Student: What is the starting design, and how does it sit on its target?

The target, a SPOR domain-containing protein from the Bacteroidota/Chlorobiota group: MKKAPLLLFLMAFTLIGFSCGESEADRMAREQARIDSLRIAEQAALEARMKAVEDSLAAVEAAQLAEEVAKTSYTFDETGLYTIQIGSWRSETKANQIAARWARRVTAAYVDQTGDETTGDVWFRVRVGYFPTMQDAQNFGTEMGLNFWVTTRS

The starting minibinder, 70 residues long: MDEDFKNEYEREVYEKAREILRERYKNDPDFRESVDRLGKLLGYSTVDEALESKYGNDLPYFEKLYEEEQ

Co-folded model of the target and the binder:
């Protein structure tokens, strides 16, 4: 009377046990994922090192350029009356973008509006640097290789 | 956009002058060095950006360049 319940229990237990194992395909997939993860981490580390080298080279170049600028025959002076004009644009947006680049990278710069608004003959002039003398302004423009002229600040 | 120029004459003069300066950049090593130095200083990635900061829209100067090319 009772052989069938025992066999069914053993069959059920066996089926449960077999369904819990890891297949060879699952193991290979997990191993490949680990390899891929290590390659991604290594690539990221290489990219970070390359960026650090690029940043270091850029810093060296900037320091060399700053040293060249420091050997110049001019002085910036926030109270100076002289400046150089490097160009005029019809677009106020473009003039401001150029002046902002100069101000961020080199020295103070500003935009001065001129012309006749009633006729639409308006210019936005970009002026760079404040200098205590005309000679300092002239030297700066010459050393930077600019198309410029010296004027008084507004 | 035409916001950068009052009329087509100014645009033509500017564009022609810029092309003349690009040719000078290719052919004159001293000019090239000056433009490249300015580009480094200002952090520009293209020659055109460096030229724009070296030469604004200076209409009288560009008119002379344009006339000489003619």
């Amino acid at each position: 009377m009772k052989k069938a319940p025992l066999l069914l229990f053993l069959m059920a237990f066996t089926l449960i046990g077999f369904s819990c194992g890891e297949s060879e395909a699952d193991r290979m997939a997990r191993e490949q994922a680990r390899i891929d993860s290590l390659r991604i981490a290594e690539q990221a580390a290489l990219e970070a090192r390359m960026k650090a080298v690029e940043d270091s080279l850029a810093a060296v170049e900037a320091a060399q350029l700053a040293e060249e600028v420091a050997k110049t025959s001019y002085t910036f002076d926030e109270t100076g009356l002289y400046t150089i004009q490097i160009g005029s644009w019809r677009s106020e947006t473009k003039a401001n973008q150029i002046a902002a680049r100069w101000a961020r990278r080199v020295t103070a710069a500003y935009v001065d509006q001129t012309g006749d608004e009633t006729t639409g003959d308006v210019w936005f002039r970009v002026r760079v640097g404040y200098f205590p003398t005309m000679q300092d302004a002239q030297n700066f423009g010459t050393e930077m290789g600019l198309n410029f002229w010296v004027t008084t600040r507004s | 956009m035409d916001e950068d120029f009052k009329n087509e004459y100014e645009r033509e003069v500017y564009e022609k002058a810029r092309e003349i300066l690009r040719e000078r950049y290719k052919n004159d090593p001293d000019f090239r060095e000056s433009v490249d130095r300015l580009g480094k200083l200002l952090g520009y990635s293209t020659v055109d950006e460096a030229l724009e900061s070296k030469y604004g829209n200076d209409l009288p100067y560009f008119e002379k360049l344009y006339e000489e090319e003619q």

Tutor: All structures and binding effects here are model predictions, not experimental findings. The binder's second helix lays Leu38, Leu41 and Leu42 against a largely hydrophobic target surface that includes Leu65, Trp102 and Leu146. Binder Asn57 pairs backbones with the target strand at Ser88, while binder Glu10 forms a salt bridge with target Arg90. Each variant is compared with the template, the best design so far.

Student: After p.Leu38Met + p.Glu52Leu + p.Lys54Met, does binding go down?

Tutor: No, predicted binding goes up, and this becomes the template. Met38 keeps the packing on target Trp102 and Leu146 and adds Met144. Met54 trades a hydrogen bond to target Gly145's backbone for packing on Leu146, while Leu52 gives up a salt bridge with target Lys94. Binder Glu3 also gains contacts with target Trp89 and Arg90. Flexible, nonpolar methionines plausibly suit this greasy patch, though no mutation is isolated.

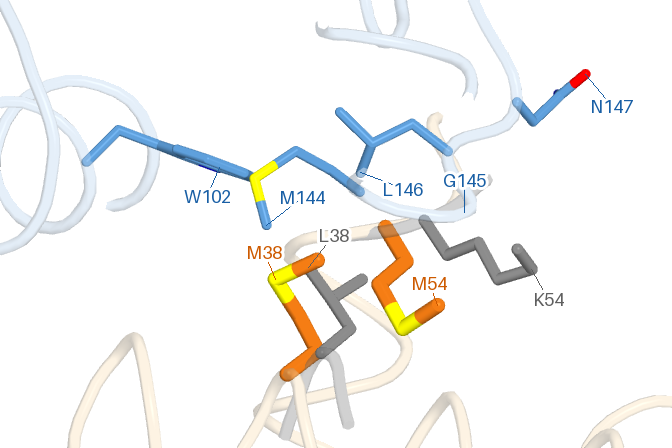
p.Leu38Met and p.Lys54Met near target Trp102, Met144 and Leu146, with old side chains gray, new ones orange and target residues blue. Throughout, dashed lines are the polar contacts of just the one model drawn; some don't hold up in repeat predictions, and the text doesn't count them.

Student: Does p.Glu3Ser + p.Lys6Arg show enhanced affinity over the template?

Tutor: No, predicted affinity is diminished. Glu3 packs on target Trp89 and Arg90 and hydrogen-bonds to the backbone there, whereas the shorter serine hardly reaches. Arg6 forms a salt bridge with target Asp121, but its positive charge lies near Arg90. Lost reach or repulsion could be responsible.

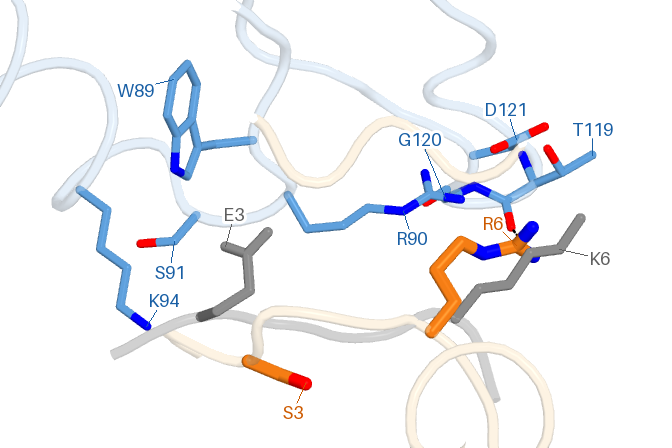
p.Lys6Arg and p.Glu3Ser near target Trp89, Arg90 and Asp121.

Student: Does p.Leu42Gln + p.Thr46Ser + p.Leu59Ile raise, lower or preserve binding?

Tutor: It lowers predicted binding. Gln42 still rests on target Arg101 and Trp102 but loses the backbone hydrogen bond to Arg101. Ile59 gains packing on target Trp123, and position 46 has no lasting contact either way. Binder Glu3 also loses contacts with target Trp89 and Arg90, so the cause is unclear.

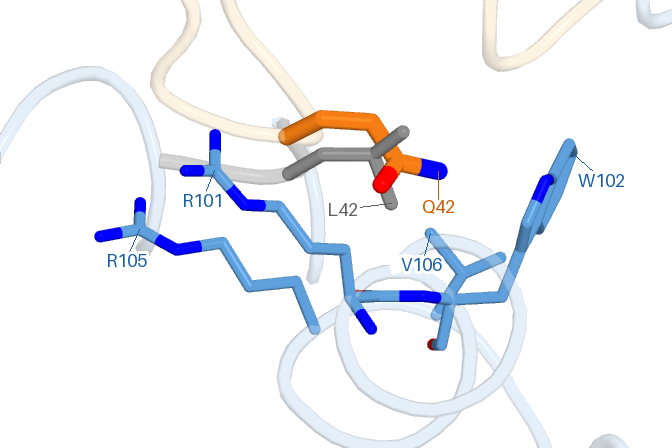
p.Leu42Gln beside target Arg101 and Trp102.

Student: Is binding lower or higher after p.Ser34His + p.Arg37Leu + p.Tyr55Arg?

Tutor: Much lower in the prediction, with no reliable pose. In the template, Arg37 lies against target Leu65 and pairs with Glu68, Tyr55 packs on target Asn147, and Ser34 grazes target Gly145. Leucine cannot form that salt bridge, but without a pose any explanation is tentative.

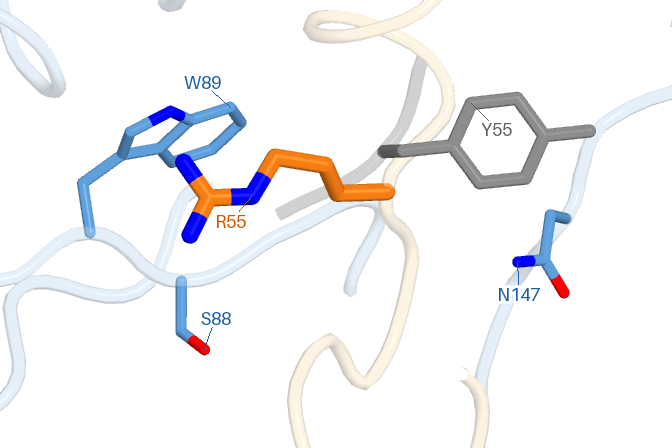
p.Tyr55Arg with target Ser88, Trp89 and Asn147.

Student: With p.Glu3Leu + p.Glu10Lys + p.Gly56Asn, does binding drop?

Tutor: Yes, predicted binding drops sharply, and the placement is uncertain. Both glutamates contact target Arg90 in the template, so removing them and adding a lysine may turn attraction into repulsion. Asn56 also puts a side chain where glycine skims the target strand from Ile86 to Trp89.

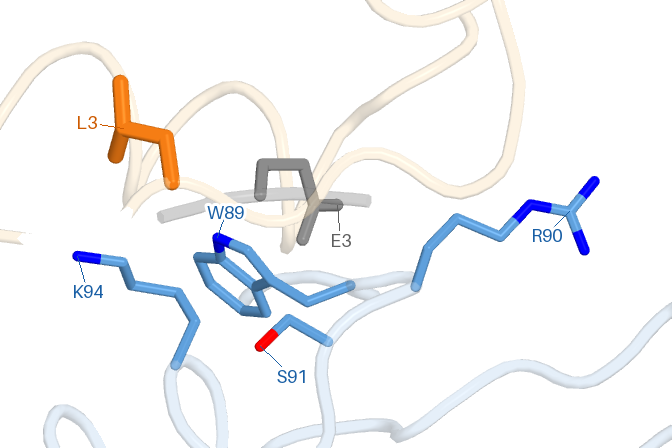
p.Glu3Leu overlaid on the earlier pose, near target Trp89, Arg90 and Ser91.

Student: Is affinity enhanced by p.Glu10Phe + p.Leu42Phe + p.Asn57Lys?

Tutor: No, computed affinity is greatly diminished, and no dependable pose emerges. Phe10 cannot replace the salt bridge to target Arg90, and Phe42 may crowd target Arg101 and Trp102. Asn57 touches target Trp123 and bonds to Ser88 through its backbone, which lysine could do in principle.

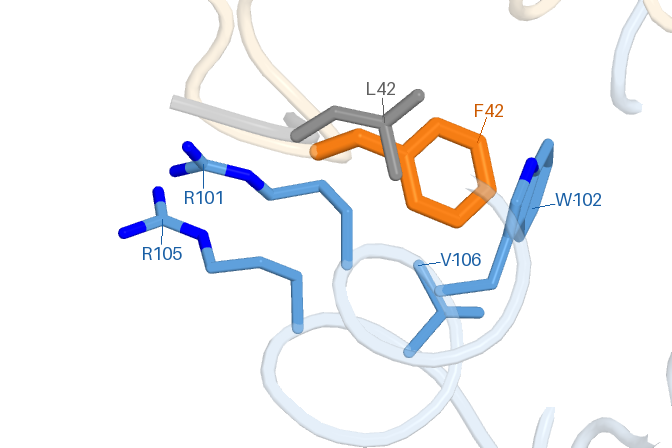
p.Leu42Phe overlaid on the earlier pose, beside target Arg101 and Trp102.

Student: Does p.Asp4Gln + p.Leu42Met + p.Gly56Phe raise, lower or preserve binding?

Tutor: It greatly lowers predicted binding, leaving the pose unresolved. Gln4 removes a negative charge beside target Arg90, and Met42 is a modest change against target Arg101 and Trp102. I suspect Phe56 most, since a large ring may not fit where glycine approaches the strand.

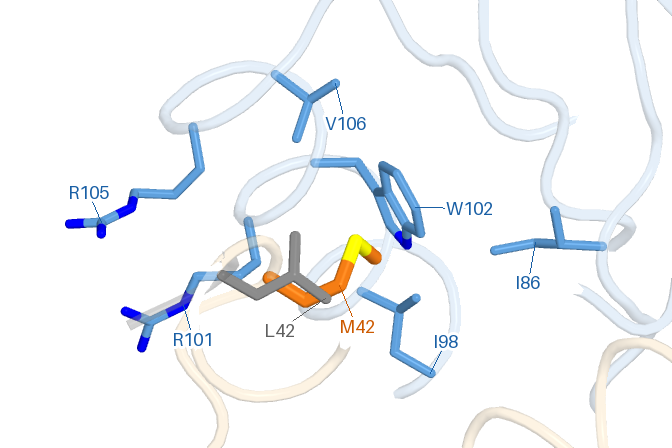
p.Leu42Met overlaid on the earlier pose, near target Ile98, Arg101 and Trp102.

Student: Is binding lower or higher after p.Asp4Glu + p.Leu42Gln?

Tutor: Higher, as modelled, and this is the new template. Glu4 packs on target Arg90 and Ser91 just as aspartate does. Gln42 keeps leucine's packing and, this time, the backbone bond to target Arg101, so glutamine is tolerated here. A few contacts elsewhere disappear, including binder Met38 on target Leu146, and the contacts do not explain the gain.

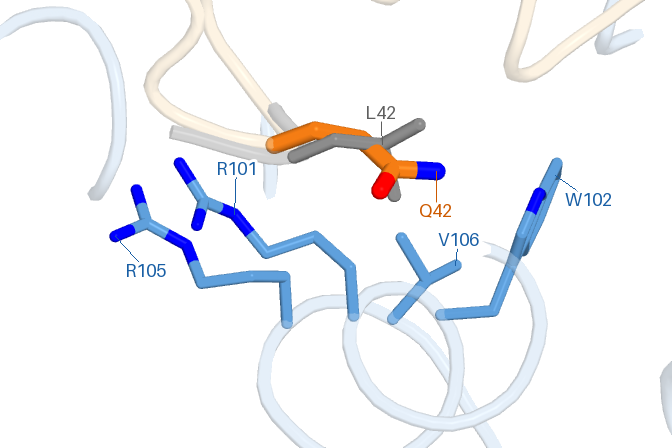
p.Leu42Gln next to target Arg101, Trp102 and Arg105.

Student: After p.Tyr14Val + p.Ala17Gly + p.Leu59Ile, does binding go down?

Tutor: No, predicted binding goes up, and all three mutations enter the template. Val14 gives up tyrosine's packing on target Trp89, position 17 stays off the interface, and Ile59 sits on target Trp123 as leucine does in the preceding template. Binder Glu3 loses contacts, but binder Asp2 gains hydrogen bonds to target Ser91 and the backbone of Glu92 and Thr93. An acid suits the exposed amides at a helix's start, so this rearrangement may explain the gain.

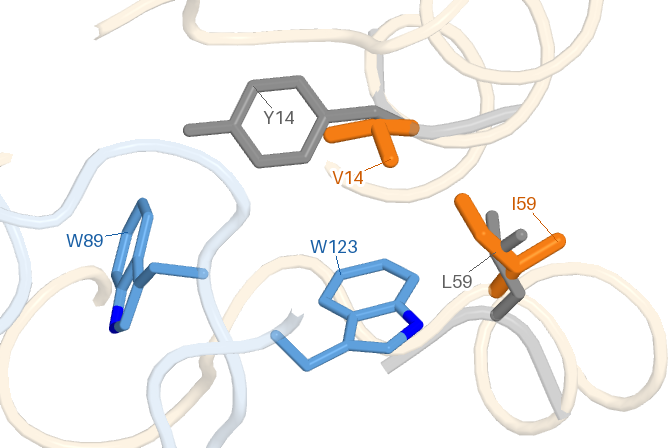
p.Leu59Ile and p.Tyr14Val with target Trp89 and Trp123.

Student: Does p.Ser34Glu + p.Lys40Tyr + p.Asp58Pro show enhanced affinity?

Tutor: No, expected affinity is far weaker, with no trustworthy pose. Tyrosine cannot reproduce Lys40's salt bridge with target Glu61. Proline can neither supply Asp58's side-chain hydrogen bonding at target Ser88 nor donate a backbone bond. Glu34 also adds charge near target Gly145.

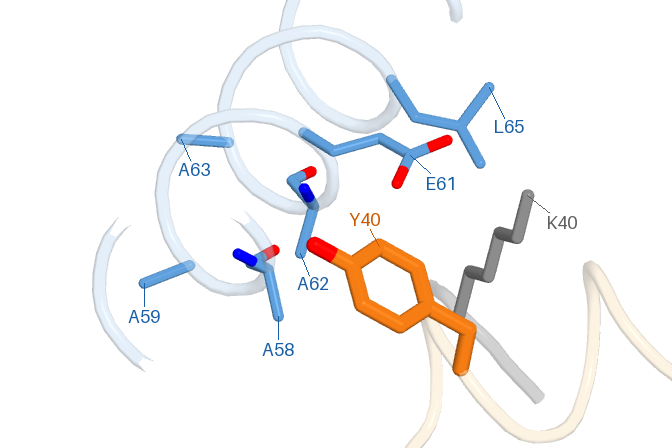
p.Lys40Tyr overlaid on the earlier pose, near target Glu61, Ala62 and Leu65.

Student: Does p.Glu10Lys + p.Tyr55Ser + p.Gly56Asp raise, lower or preserve binding?

Tutor: It lowers predicted binding severely, and the binder finds no convincing position. The charge facing target Arg90 is reversed again, the ring on target Asn147 is gone, and aspartate replaces the glycine beside the strand. Any of these could contribute.

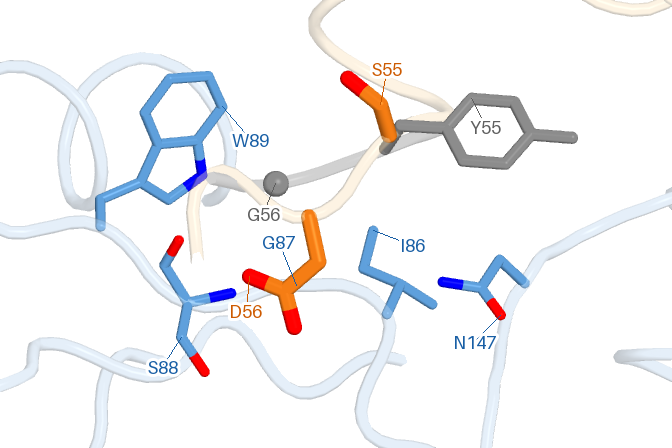
p.Gly56Asp and p.Tyr55Ser overlaid on the earlier pose, near target Ser88, Trp89 and Asn147.

Student: Is binding lower or higher after p.Ser34Ala + p.Gln42Val?

Tutor: Lower, by prediction. Ala34 loses serine's faint touch on target Gly145. Val42 keeps the backbone bond to target Arg101 and adds packing on it, so the contacts leave the decline unexplained. Valine's branched shape is generally less comfortable in a helix, which might matter.

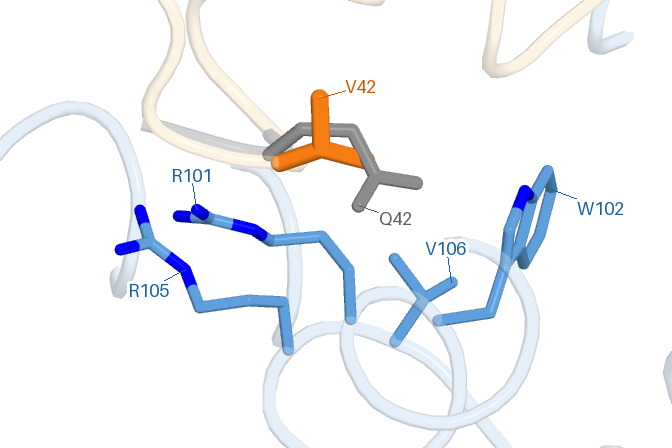
p.Gln42Val beside target Arg101 and Trp102.

Student: With p.Asp2Gln + p.Glu10Asp + p.Tyr44Gln, does binding fall?

Tutor: Yes, modelled binding falls steeply, and the pose is unreliable. Gln2 lacks the charge Asp2 offers to target Ser91 through Thr93, and Gln44 removes the ring lying on target Arg101. Asp10 stays negative but may be too short to reach target Arg90.

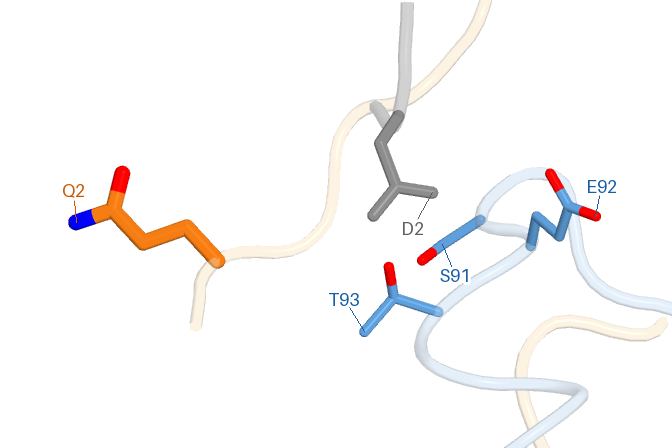
p.Asp2Gln overlaid on the earlier pose, near target Ser91, Glu92 and Thr93.

Student: Is affinity enhanced by p.Phe5Glu + p.Leu52Met + p.Ser53Asp?

Tutor: No, predicted affinity is much diminished, with no settled pose. In the template, Phe5 only brushes target Arg90, Leu52 packs on target Trp89, and Ser53's backbone bonds to target Trp102. A charged Asp53 may be costly in those aromatic surroundings, though the mutations cannot be separated.

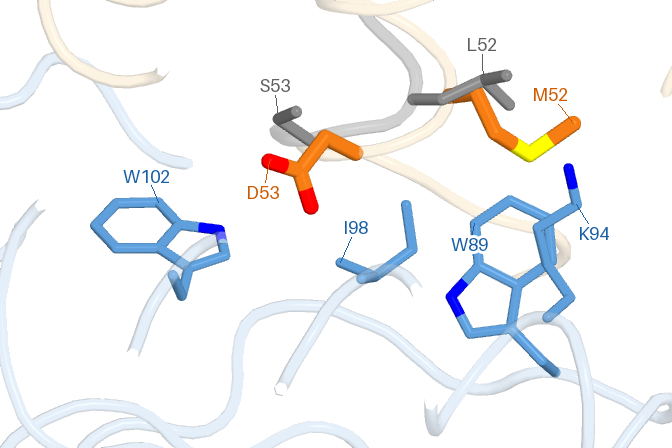
p.Ser53Asp and p.Leu52Met overlaid on the earlier pose, near target Trp89, Ile98 and Trp102.

Student: Does p.Asp58Leu + p.Ile59Leu raise, lower or preserve binding?

Tutor: It greatly lowers computed binding. Leu58 packs on target Gly87 and Asn147, but the hydrogen bonds to Ser88 vanish. Leu59 leaves target Trp123, and binder Asp2 and Leu52 lose contacts too. Since earlier templates carry Leu59, losing the polar group at 58 seems the likelier cause.

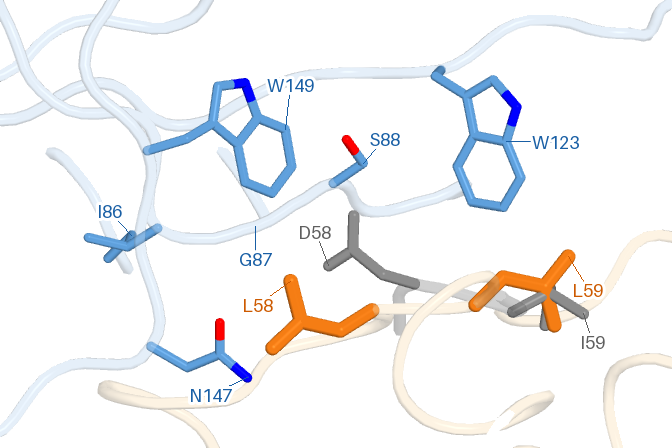
p.Asp58Leu and p.Ile59Leu near target Gly87, Ser88, Trp123 and Asn147.

Student: Is binding lower or higher after p.Arg37Tyr + p.Leu52Ile?

Tutor: Far lower, as predicted. Tyr37 still packs on target Leu65 and adds Met144, but lacks arginine's hydrogen bond to the backbone of Glu143. Ile52 only grazes target Trp89, and binder Ser53 loses its bond to target Trp102. The extra aromatic packing apparently cannot compensate.

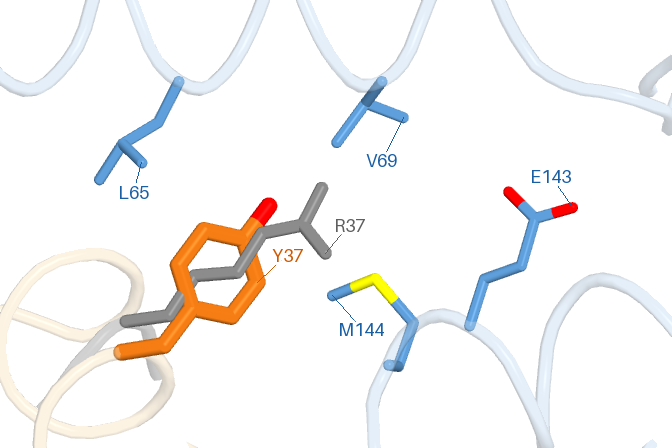
p.Arg37Tyr near target Leu65, Glu143 and Met144.

Student: After p.Asp2Glu + p.Gly56Ala + p.Asp58Glu, does binding go down?

Tutor: Yes, predicted binding goes far down. Glu2 loses Asp2's hold on target Ser91 through Thr93, despite having the same charge. Ala56 adds packing along the target strand, and Glu58 keeps the bonds to target Ser88 while reaching Trp149. The loss at position 2 is the most visible suspect, but binder Leu41 also slips off target Met144.

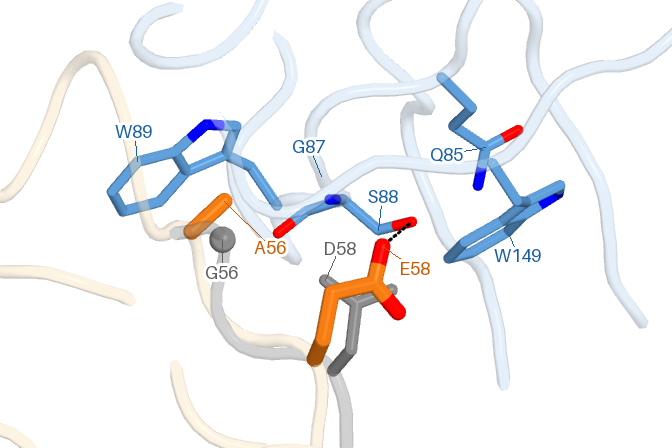
p.Asp58Glu and p.Gly56Ala near target Gly87, Ser88, Trp89 and Trp149.

Student: Does p.Asp2Glu + p.Tyr55Phe + p.Asp58Asn show enhanced affinity?

Tutor: No, modelled affinity is greatly diminished. Glu2 again abandons Asp2's hydrogen bonds, merely brushing target Lys94. Phe55 keeps the packing on target Asn147, but Asn58 bonds to target Ile86's backbone instead of Ser88, and binder Lys40 loses its salt bridge with target Glu61. Both aspartate sites seem sensitive to small changes.

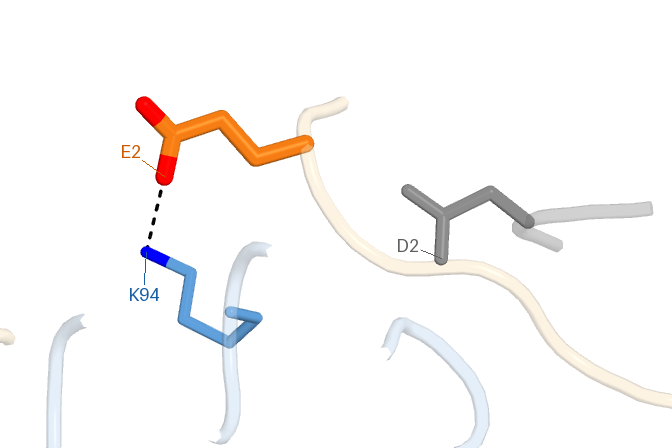
p.Asp2Glu near target Lys94, with the old binder overlaid on the new pose.

Student: Which design is best overall?

Tutor: The template carrying p.Asp4Glu + p.Tyr14Val + p.Ala17Gly + p.Leu38Met + p.Leu42Gln + p.Glu52Leu + p.Lys54Met + p.Leu59Ile. Its predicted binding is far better than the starting design's, and its interface is modelled with confidence.

Its sequence: MDEEFKNEYEREVVEKGREILRERYKNDPDFRESVDRMGKLQGYSTVDEALLSMYGNDIPYFEKLYEEEQ

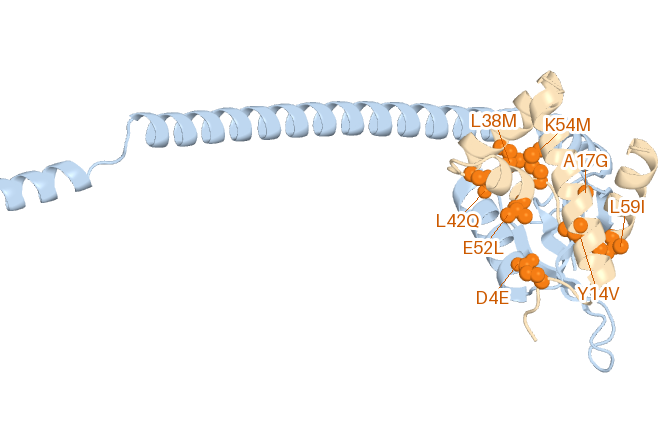
The whole final complex, with the target pale blue, the binder pale orange and side chains that differ from the start as orange spheres.

Student: What does this target want from a binder?

Tutor: The predictions favor a nonpolar center: Met38 on target Trp102, Leu41 on Leu65 and Met144, Leu52 on Trp89, Met54 on Leu146 and Ile59 on Trp123. Binder Tyr44 and Tyr55 add rings against target Arg101 and Asn147.

Around that, they favor polar groups with suitable reach: Asp2 at target Ser91 through Thr93, Glu10 at Arg90, Arg37 at Glu143's backbone, Lys40 at Glu61 and Asp58 at Ser88. Binder positions 42, 53 and 57 bond through their backbones, with leucine or glutamine tolerated at 42.

They disfavor positive charge facing target Arg90, any side chain tried at binder Gly56, and replacing Asp2, Glu10, Arg37 or Asp58, even with a similar residue. Every variant combines mutations, so these preferences remain inferences.